# Shaping an antibody Fv against a Flavobacteriaceae dihydroorotase

The starting design is an antibody Fv that sits with loops from both chains against a patch of strands and loops on dihydroorotase from Flavobacteriaceae. The target sequence may represent just one domain of the protein. All structures and binding outcomes here are computed predictions, not measurements.

Target sequence: MIKYLIIFLFSVSFLNAQTYTSETSVEVRVGDLFEIGKPKAKAYKHIDFPKANFIIKKGGIANYKNTEGELVVVTAIKEKKNGVTQVYIRRNDGGRFFGSHTVVKADVNQALSAGELRVL

Starting design: VH: EVQLVQSGAEVKKPGASVKVSCKASGFIFTDAMFHWVRQRPGQGLEWIGWILAENGNTMFDPKFQGKARITVDASISTAYLELSRLRSDDTAVYYCSRNQGDYWGQGTLVTVSS VL: AVVMTQTPLSLPVTLGQPASISCKSSQSLQTSYGKNLLNWFQQRPGQSPKRLIYLASKRASGVPDRFSGSGSGTDFTLKISRVEAEDLGVYYCWQSIRMPLTFGQGTKLEIK

Predicted complex (target, then binder):
């Protein structure tokens, strides 16, 4: 069963001269797959990638653009008190992010809304 | 060298349970996902479920929900499949497999007969 | 569940000739970045499955170049350019995009 709902409101552009994407409400399960997308800014805001100095210290390569298109699997889910659903994700292929880090956290609904994670 | 070594063949009566082991070596155990796959005599492959070795979280094909239990013991780098309330149609070879099927165990024959 | 349909179910071949196996899925296996989450496995008689192809077209380590995978979306093909005796066995496709993960029925490659 697919629990992901993507609501795309094409008529919303009349509200404030901006096109905006409908917020995605997702029921997430351990084992769900996502793709890492492109951040809207220079950095990911909703995927908590380690800072470059920690990546380099572990012998990794701090190239955040190379994560784009990577398949990730949800390993754990935590609900924050403020209602934000946080997921723990790892690479689906068994590799490590940047060659250094096995798991990162993400605020899944915010990451989906921002395009930082994408449904398959 | 990556290896997945499974426990030996089992003969069980209907209604019993069985626990099959899959001992891993040659890689960091907690980095892996493990699948269990069934092959009944003369038939194709059937996915049972997977487990994340890092935290023990599982997912199952609905037809095995409540029938199969998948666990890990990271201290001995071993994944397990437990099947309960065995019936004769549970007779099969059971395989463990790593990640997206890059390595497979040798299989464990479970025979269920009265 | 995603239904994986292989054709043919039995494929008699002459050694040295090409072979082609089809796998069709009931839903697209393609991601938004164009990856196809389709694997091919070989199972020789009495042996465990062995991965031949992943991501629809990438050969696994140690797999001879006579094996190639192609296709996208819902239609996928495994080709063997020149069949050898060691290639005899059963071939399975496997999708890994949607739960539950599902195999095709298998295609038995056998000598004519």
């Amino acid at each position: 069963m697919i629990k992901y709902l993507i609501i795309f409101l094409f008529s919303v552009s009349f509200l404030n001269a901006q096109t905006y994407t409908s917020e995605t409400s997702v029921e997430v399960r351990v084992g769900d797959l996502f793709e890492i997308g492109k951040p809207k800014a220079k950095a990911y805001k909703h995927i908590d990638f380690p800072k470059a100095n920690f990546i380099i210290k572990k012998g990794g390569i701090a190239n955040y653009k190379n994560t784009e298109g990577e398949l990730v699997v949800v390993t754990a889910i935590k609900e924050k008190k403020n209602g934000v659903t946080q997921v723990y994700i790892r690479r689906n292929d068994g590799g490590r992010f940047f060659g250094s880090h096995t798991v990162v956290k993400a605020d899944v609904n915010q990451a989906l809304s921002a395009g930082e994670l994408r449904v398959l | 060298e990556v290896q997945l070594v499974q426990s030996g063949a089992e003969v069980k009566k209907p209604g019993a349970s069985v626990k099959v082991s899959c001992k891993a070596s040659g890689f960091i155990f907690t980095d892996a996902m493990f699948h269990w796959v069934r092959q009944r005599p003369g038939q194709g492959l059937e996915w049972i479920g997977w487990i994340l070795a890092e935290n023990g979280n599982t997912m199952f094909d609905p037809k095995f929900q409540g029938k199969a239990r998948i666990t890990v013991d990271a201290s001995i780098s071993t994944a397990y499949l437990e099947l309960s309330r065995l019936r004769s149609d549970d007779t099969a070879v059971y395989y463990c497999s790593r990640n997206q099927g890059d390595y497979w165990g040798q299989g464990t024959l479970v025979t269920v007969s009265s | 569940a995603v239904v994986m349909t292989q054709t043919p179910l039995s494929l008699p071949v002459t050694l040295g000739q090409p072979a082609s196996i089809s796998c069709k899925s009931s839903q697209s296996l393609q991601t938004s970045y164009g990856k196809n989450l389709l694997n091919w496995f070989q199972q020789r008689p009495g042996q465990s499955p062995k991965r031949l192809i992943y991501l629809a077209s990438k050969r696994a380590s140690g797999v001879p170049d006579r094996f190639s995978g192609s296709g996208s979306g819902t239609d996928f093909t495994l080709k063997i350019s020149r069949v050898e005796a060691e290639d005899l066995g059963v071939y399975y496709c496997w999708q890994s995009i949607r739960m539950p993960l599902t195999f095709g029925q298998g295609t038995k490659l056998e000598i004519k």

Residues are numbered sequentially along each chain. In CDR-H1, heavy-chain D31 forms a salt bridge with target R96 and a backbone hydrogen bond to R90, while heavy-chain M33 rests on target V73. CDR-H2 covers target V30, G31 and T75, and heavy-chain Q100 in CDR-H3 hydrogen-bonds to target N92. In CDR-L1, light-chain T31, S32 and Y33 converge on target E35, and light-chain K35 and L37 lie against target L71. From CDR-L3, light-chain I97 meets target L120.

Each trial mutates the parent, meaning the best design so far, and is compared with it.

## Trial 1. Light-chain position 98

Mutating R to L at light-chain position 98 is predicted to impair binding severely. The arginine, in CDR-L3, only grazes target L120, yet with leucine the model cannot place the antibody reliably. So slight a contact does not explain the loss, and the starting design remains the parent.

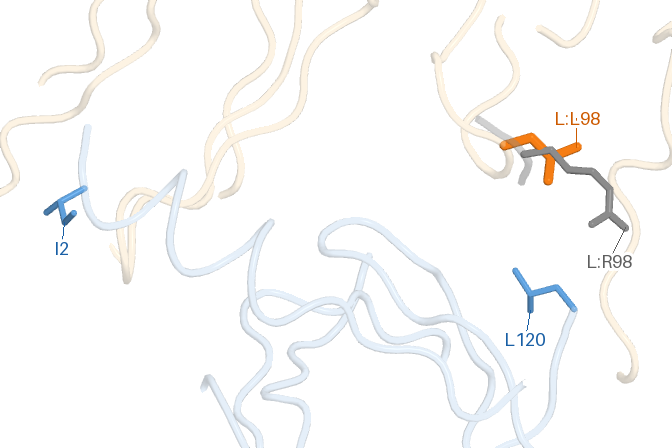
Light-chain R to L at position 98 near target I2 and L120, with the old side chain gray, the new one orange and target residues blue. The close-ups each come from a single predicted structure, whose polar contacts are dashed; the description keeps to bonds found in a majority of the models.

## Trial 2. Light-chain position 32

With S to W at light-chain position 32, predicted binding is much stronger. The serine hydrogen-bonds to target E35 and R118. Tryptophan holds E35 through its backbone and lies against R118, taking over that packing from light-chain Y33. A broad aromatic face plausibly suits the long, positively charged arginine side chain. Light-chain K35 also gains a salt bridge with target E35, and heavy-chain D31 a hydrogen bond to target T102. This variant becomes the parent.

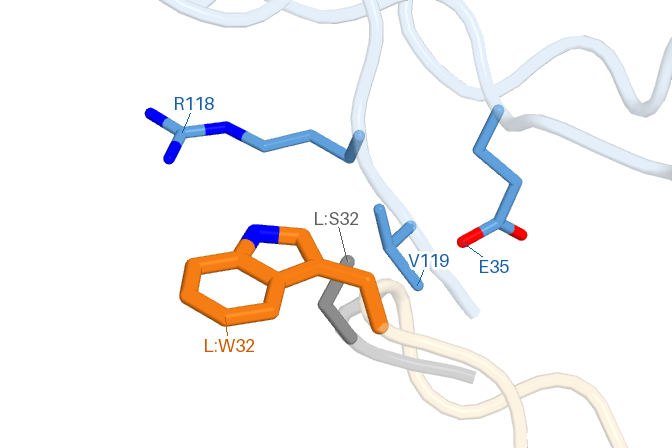
Light-chain S to W at position 32, with target E35, R118 and V119.

## Trial 3. Heavy-chain position 31

The calculation strongly disfavors D to Y at heavy-chain position 31. The aspartate pairs with target R96 and hydrogen-bonds to T102 and, through its backbone, R90. The tyrosine variant has no dependable modeled arrangement, perhaps because a bulky neutral ring cannot replace a compact acid beside these arginines. The parent is retained.

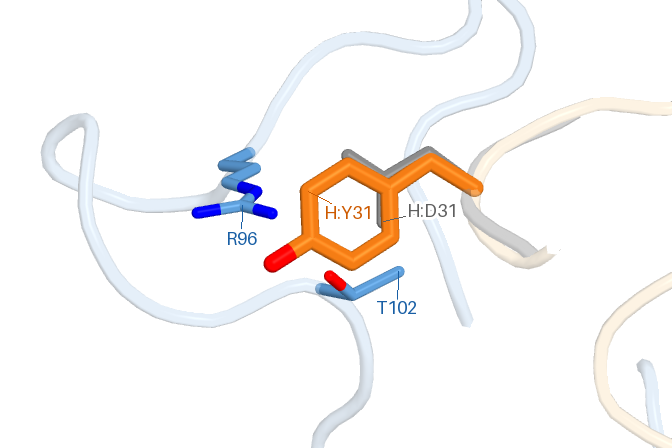
Heavy-chain D to Y at position 31, overlaid on the parent's pose, with target R96 and T102.

## Trial 4. Heavy-chain position 28

Changing I to V at heavy-chain position 28 leaves predicted binding about the same. Both residues merely brush target R96 from CDR-H1, so the lost carbon appears to contribute little. The parent keeps its isoleucine.

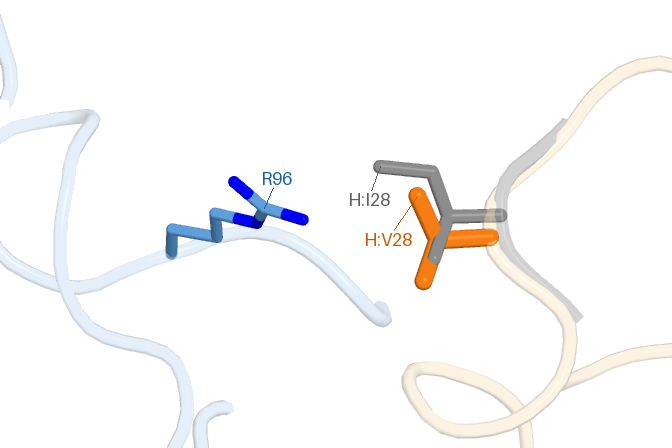
Heavy-chain I to V at position 28, beside target R96.

## Trial 5. Light-chain position 37

L to M at light-chain position 37 makes the design much less likely to bind, by the model. Either side chain packs against target L71, but the variant loses the salt bridge from light-chain K35 to target E35 and the hydrogen bond from heavy-chain D31 to target T102. Branched leucine may seat the antibody more precisely than flexible methionine, and it stays.

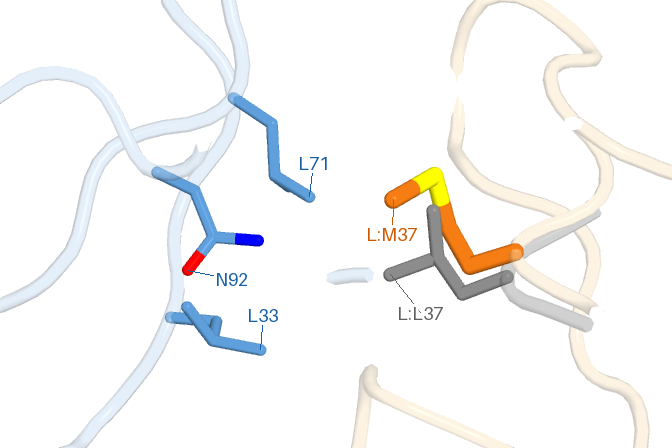
Light-chain L to M at position 37, with target L33, L71 and N92.

## Trial 6. Heavy-chain positions 31 and 52, light-chain position 97

Together, D to E at heavy-chain position 31, L to Q at heavy-chain position 52 and I to V at light-chain position 97 are predicted to diminish binding sharply. In the parent, these positions supply the salt bridge to target R96 and the packing on target T75 and L120, respectively. No credible complex emerges for the variant. A longer acid, a polar replacement for leucine or a smaller hydrophobic group could each disturb the fit, but their effects cannot be separated. None is kept.

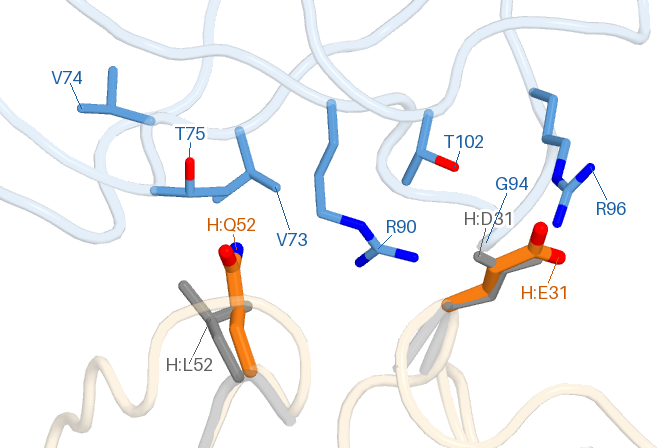
Heavy-chain D to E at position 31 and L to Q at position 52, overlaid on the parent's pose, with target residues including T75, R90, R96 and T102.

## Trial 7. Light-chain position 33

Predicted binding is weaker with Y to F at light-chain position 33. Phenylalanine preserves the backbone hydrogen bond to target E35 and the packing on E35, G37 and G69. Without the hydroxyl, however, both the hydrogen bond and the packing with target E68 disappear. The tyrosine's polar tip therefore seems useful, and the parent stands.

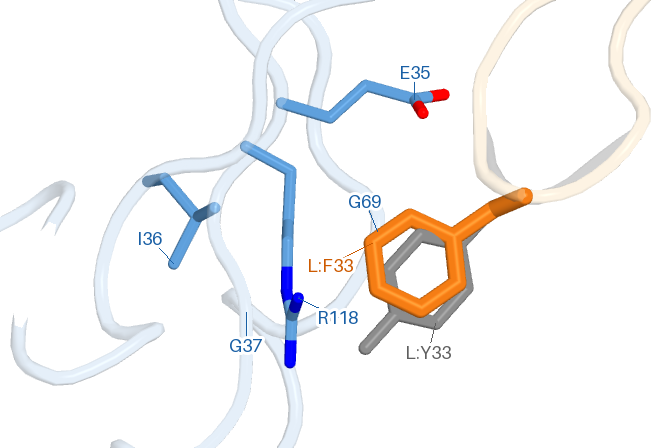
Light-chain Y to F at position 33, with the parent overlaid on the new pose, among target E35, I36, G37, G69 and R118.

## Trial 8. Heavy-chain position 30, light-chain positions 32 and 96

Combining T to Y at heavy-chain position 30, W to Y at light-chain position 32 and S to D at light-chain position 96 is predicted to improve binding. Heavy-chain position 30 makes no persistent target contact before or after. Light-chain Y32 keeps the tryptophan's contacts with target E35 and R118 and adds packing on L120. Light-chain D96 skims target L33, as the serine does, and now N92 as well. Heavy-chain Q100 gains a hydrogen bond to the backbone of that same N92. No single mutation can be credited, and all three enter the new parent.

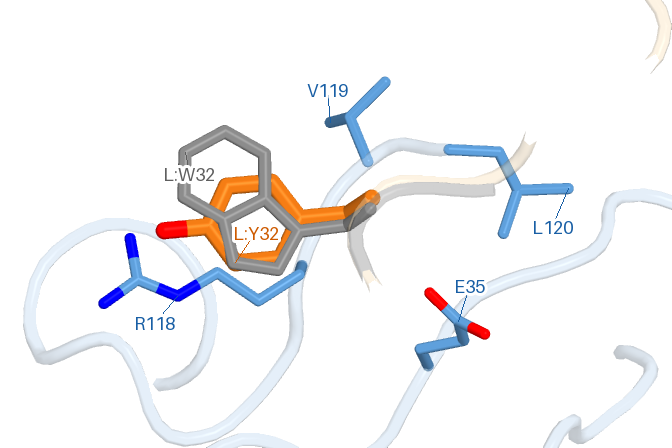
Light-chain W to Y at position 32, with target E35, R118, V119 and L120.

## Trial 9. Heavy-chain positions 28, 54 and 57

The heavy-chain mutations I to Y at position 28, E to N at position 54 and N to Q at position 57 are heavily disfavored by the calculation. Position 28 still only brushes target R96. In the parent, heavy-chain E54 packs on and hydrogen-bonds to target T75, while heavy-chain N57 bonds to its backbone. Their replacements make only glancing contacts, N54 with target V103 and Q57 with target V30 and T75. Heavy-chain D31 gains packing on target R96, but light-chain Y32 leaves target L120. The loosened hold on T75 is a plausible cause, and the set is discarded.

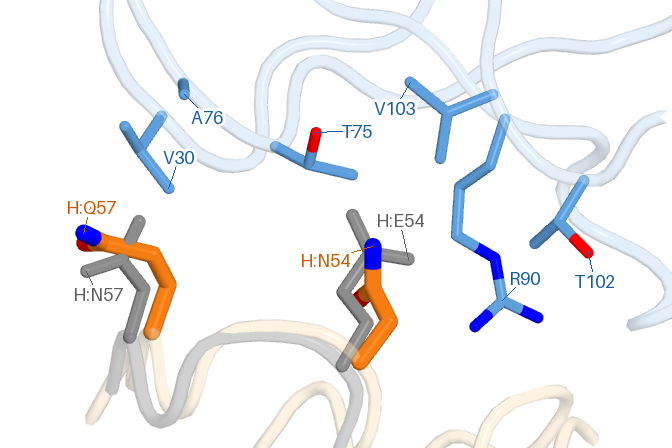
Heavy-chain E to N at position 54 and N to Q at position 57, with target residues including V30, T75, R90 and V103.

## Trial 10. Heavy-chain position 33

M to I at heavy-chain position 33 has little effect on predicted binding. In this parent the methionine only grazes target R90, and isoleucine is similarly loose against target V73 and N92. One marginal contact apparently serves as well as another, and methionine remains.

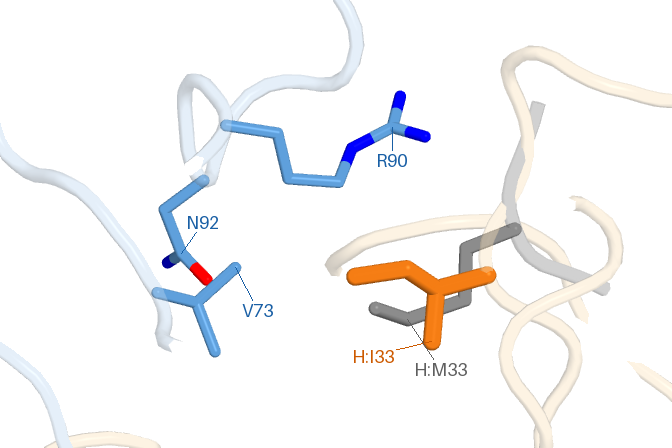
Heavy-chain M to I at position 33, with target V73, R90 and N92.

## Trial 11. Light-chain position 32

Y to L at light-chain position 32 is predicted to impair binding greatly. Leucine keeps the backbone bond to target E35 and packing on R118, but no longer packs on L120. Light-chain K35 loses its salt bridge with target E35, a loss that new packing by K35 on target L71 and heavy-chain N57 on target V30 apparently cannot offset. Considered alongside serine and tryptophan, this suggests that the position prefers an aromatic ring to hydrophobicity alone. Tyrosine is retained.

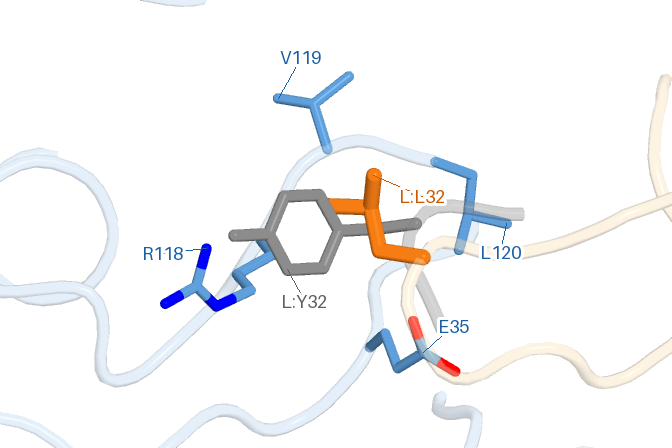
Light-chain Y to L at position 32, with target E35, R118, V119 and L120.

## Trial 12. Heavy-chain position 55, light-chain positions 37 and 96

A variant with N to S at heavy-chain position 55, L to W at light-chain position 37 and D to M at light-chain position 96 is less likely to bind, by the model. Heavy-chain S55 lacks the asparagine's hydrogen bond to the backbone of target T75. Light-chain W37 still packs on target L71, and light-chain M96 stays peripheral. Heavy-chain N57 and Q100 also lose their bonds to the backbones of target T75 and N92, and light-chain T31 leaves target L120. New heavy-chain packing on target V30, V73 and D93 seems a poor exchange, though no one mutation can be blamed. The parent is unchanged.

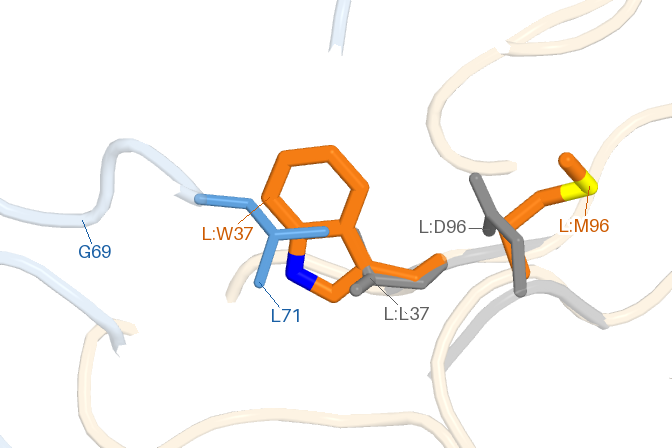
Light-chain L to W at position 37 and D to M at position 96, with the parent overlaid on the new pose, near target G69 and L71.

## Trial 13. Light-chain position 33

Replacing Y with K at light-chain position 33 leaves predicted binding far weaker. Lysine could in principle pair with target E35 or E68, yet the model finds no trustworthy placement for the antibody. Since phenylalanine costs less, the flat ring lying over target G37 and G69 probably matters more than a complementary charge. The tyrosine stays.

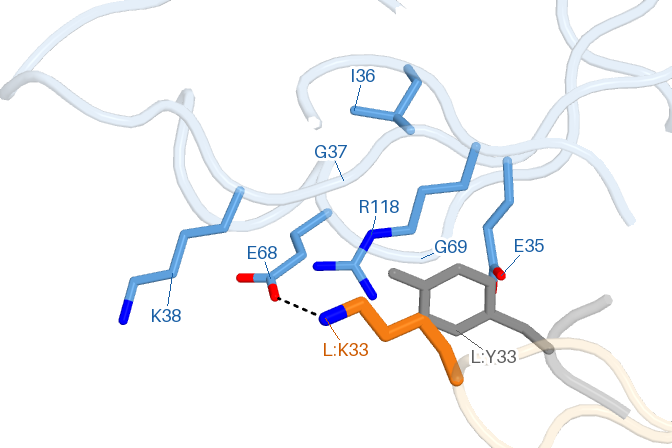
Light-chain Y to K at position 33, with target residues including E35, G37, E68 and G69.

## Trial 14. Light-chain position 99

The calculation is essentially indifferent to M to L at light-chain position 99. Both hydrophobic side chains make only fleeting contact with target G31 from CDR-L3, which may explain the tolerance. The mutation is not carried forward.

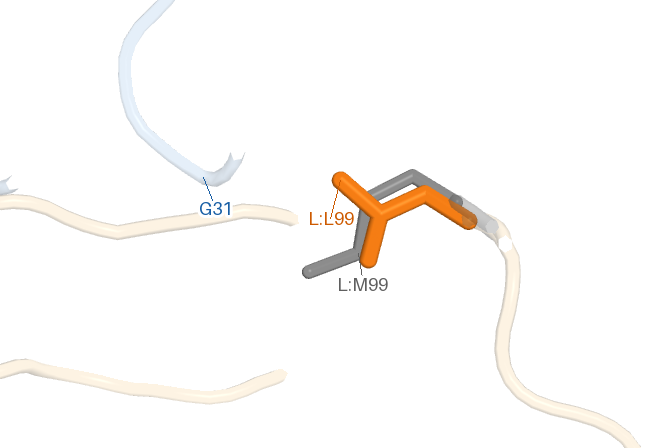
Light-chain M to L at position 99, beside target G31.

## Trial 15. Heavy-chain position 52

L to P at heavy-chain position 52 is predicted to boost binding substantially. Proline packs on target T75, as leucine does, and the gains appear in neighboring CDR-H1: heavy-chain Y30, D31 and M33 now pack on target T102, R96 and R90, respectively. Light-chain Y32 gives up target L120. The compact, rigid proline may steady CDR-H2 and let the heavy chain settle closer. This variant becomes the parent.

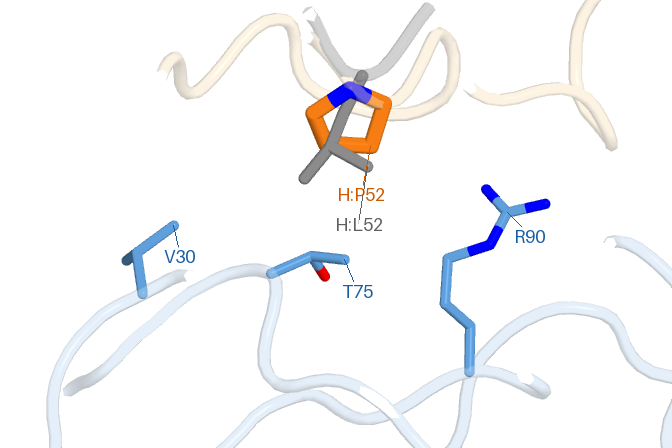
Heavy-chain L to P at position 52, with target V30, T75 and R90.

## The resulting design and the target's preferences

The design from trial 15 is the best overall, with a confidently modeled interface and much stronger predicted binding than the start. It carries heavy-chain Y30 and P52 and light-chain Y32 and D96.

Final design: VH: EVQLVQSGAEVKKPGASVKVSCKASGFIFYDAMFHWVRQRPGQGLEWIGWIPAENGNTMFDPKFQGKARITVDASISTAYLELSRLRSDDTAVYYCSRNQGDYWGQGTLVTVSS VL: AVVMTQTPLSLPVTLGQPASISCKSSQSLQTYYGKNLLNWFQQRPGQSPKRLIYLASKRASGVPDRFSGSGSGTDFTLKISRVEAEDLGVYYCWQDIRMPLTFGQGTKLEIK

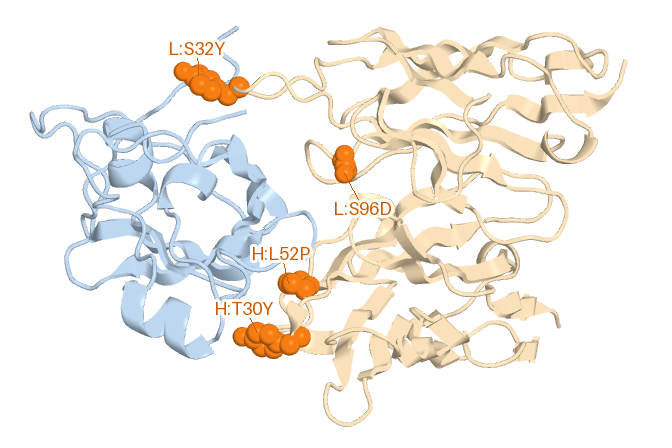
The final complex, with the target pale blue, the antibody pale orange and side chains that differ from the start as orange spheres.

On the light chain, the predictions favor an aromatic residue at position 32 against target R118, and tyrosine at position 33 to cover target G37 and G69 while bonding to E68. Leucine is preferred at position 37, against target L71. The salt bridge from light-chain K35 to target E35 appears in one large predicted gain and vanishes in two large losses, so it seems worth protecting.

On the heavy chain, they favor aspartate at position 31 beside target R96, and proline at position 52 against target T75. The hydrogen bonds from heavy-chain E54, N55 and N57 to T75 also appear valuable, although these positions are only tested in combinations.

Conservative mutations at heavy-chain positions 28 and 33 and light-chain position 99 make little predicted difference. The calculations argue against stripping the rings from light-chain positions 32 and 33, placing a bulky neutral residue at heavy-chain position 31, or exchanging hydrogen bonds to the target backbone for loose packing. They also caution against treating a lightly contacting residue as expendable, since light-chain R98 does not tolerate leucine.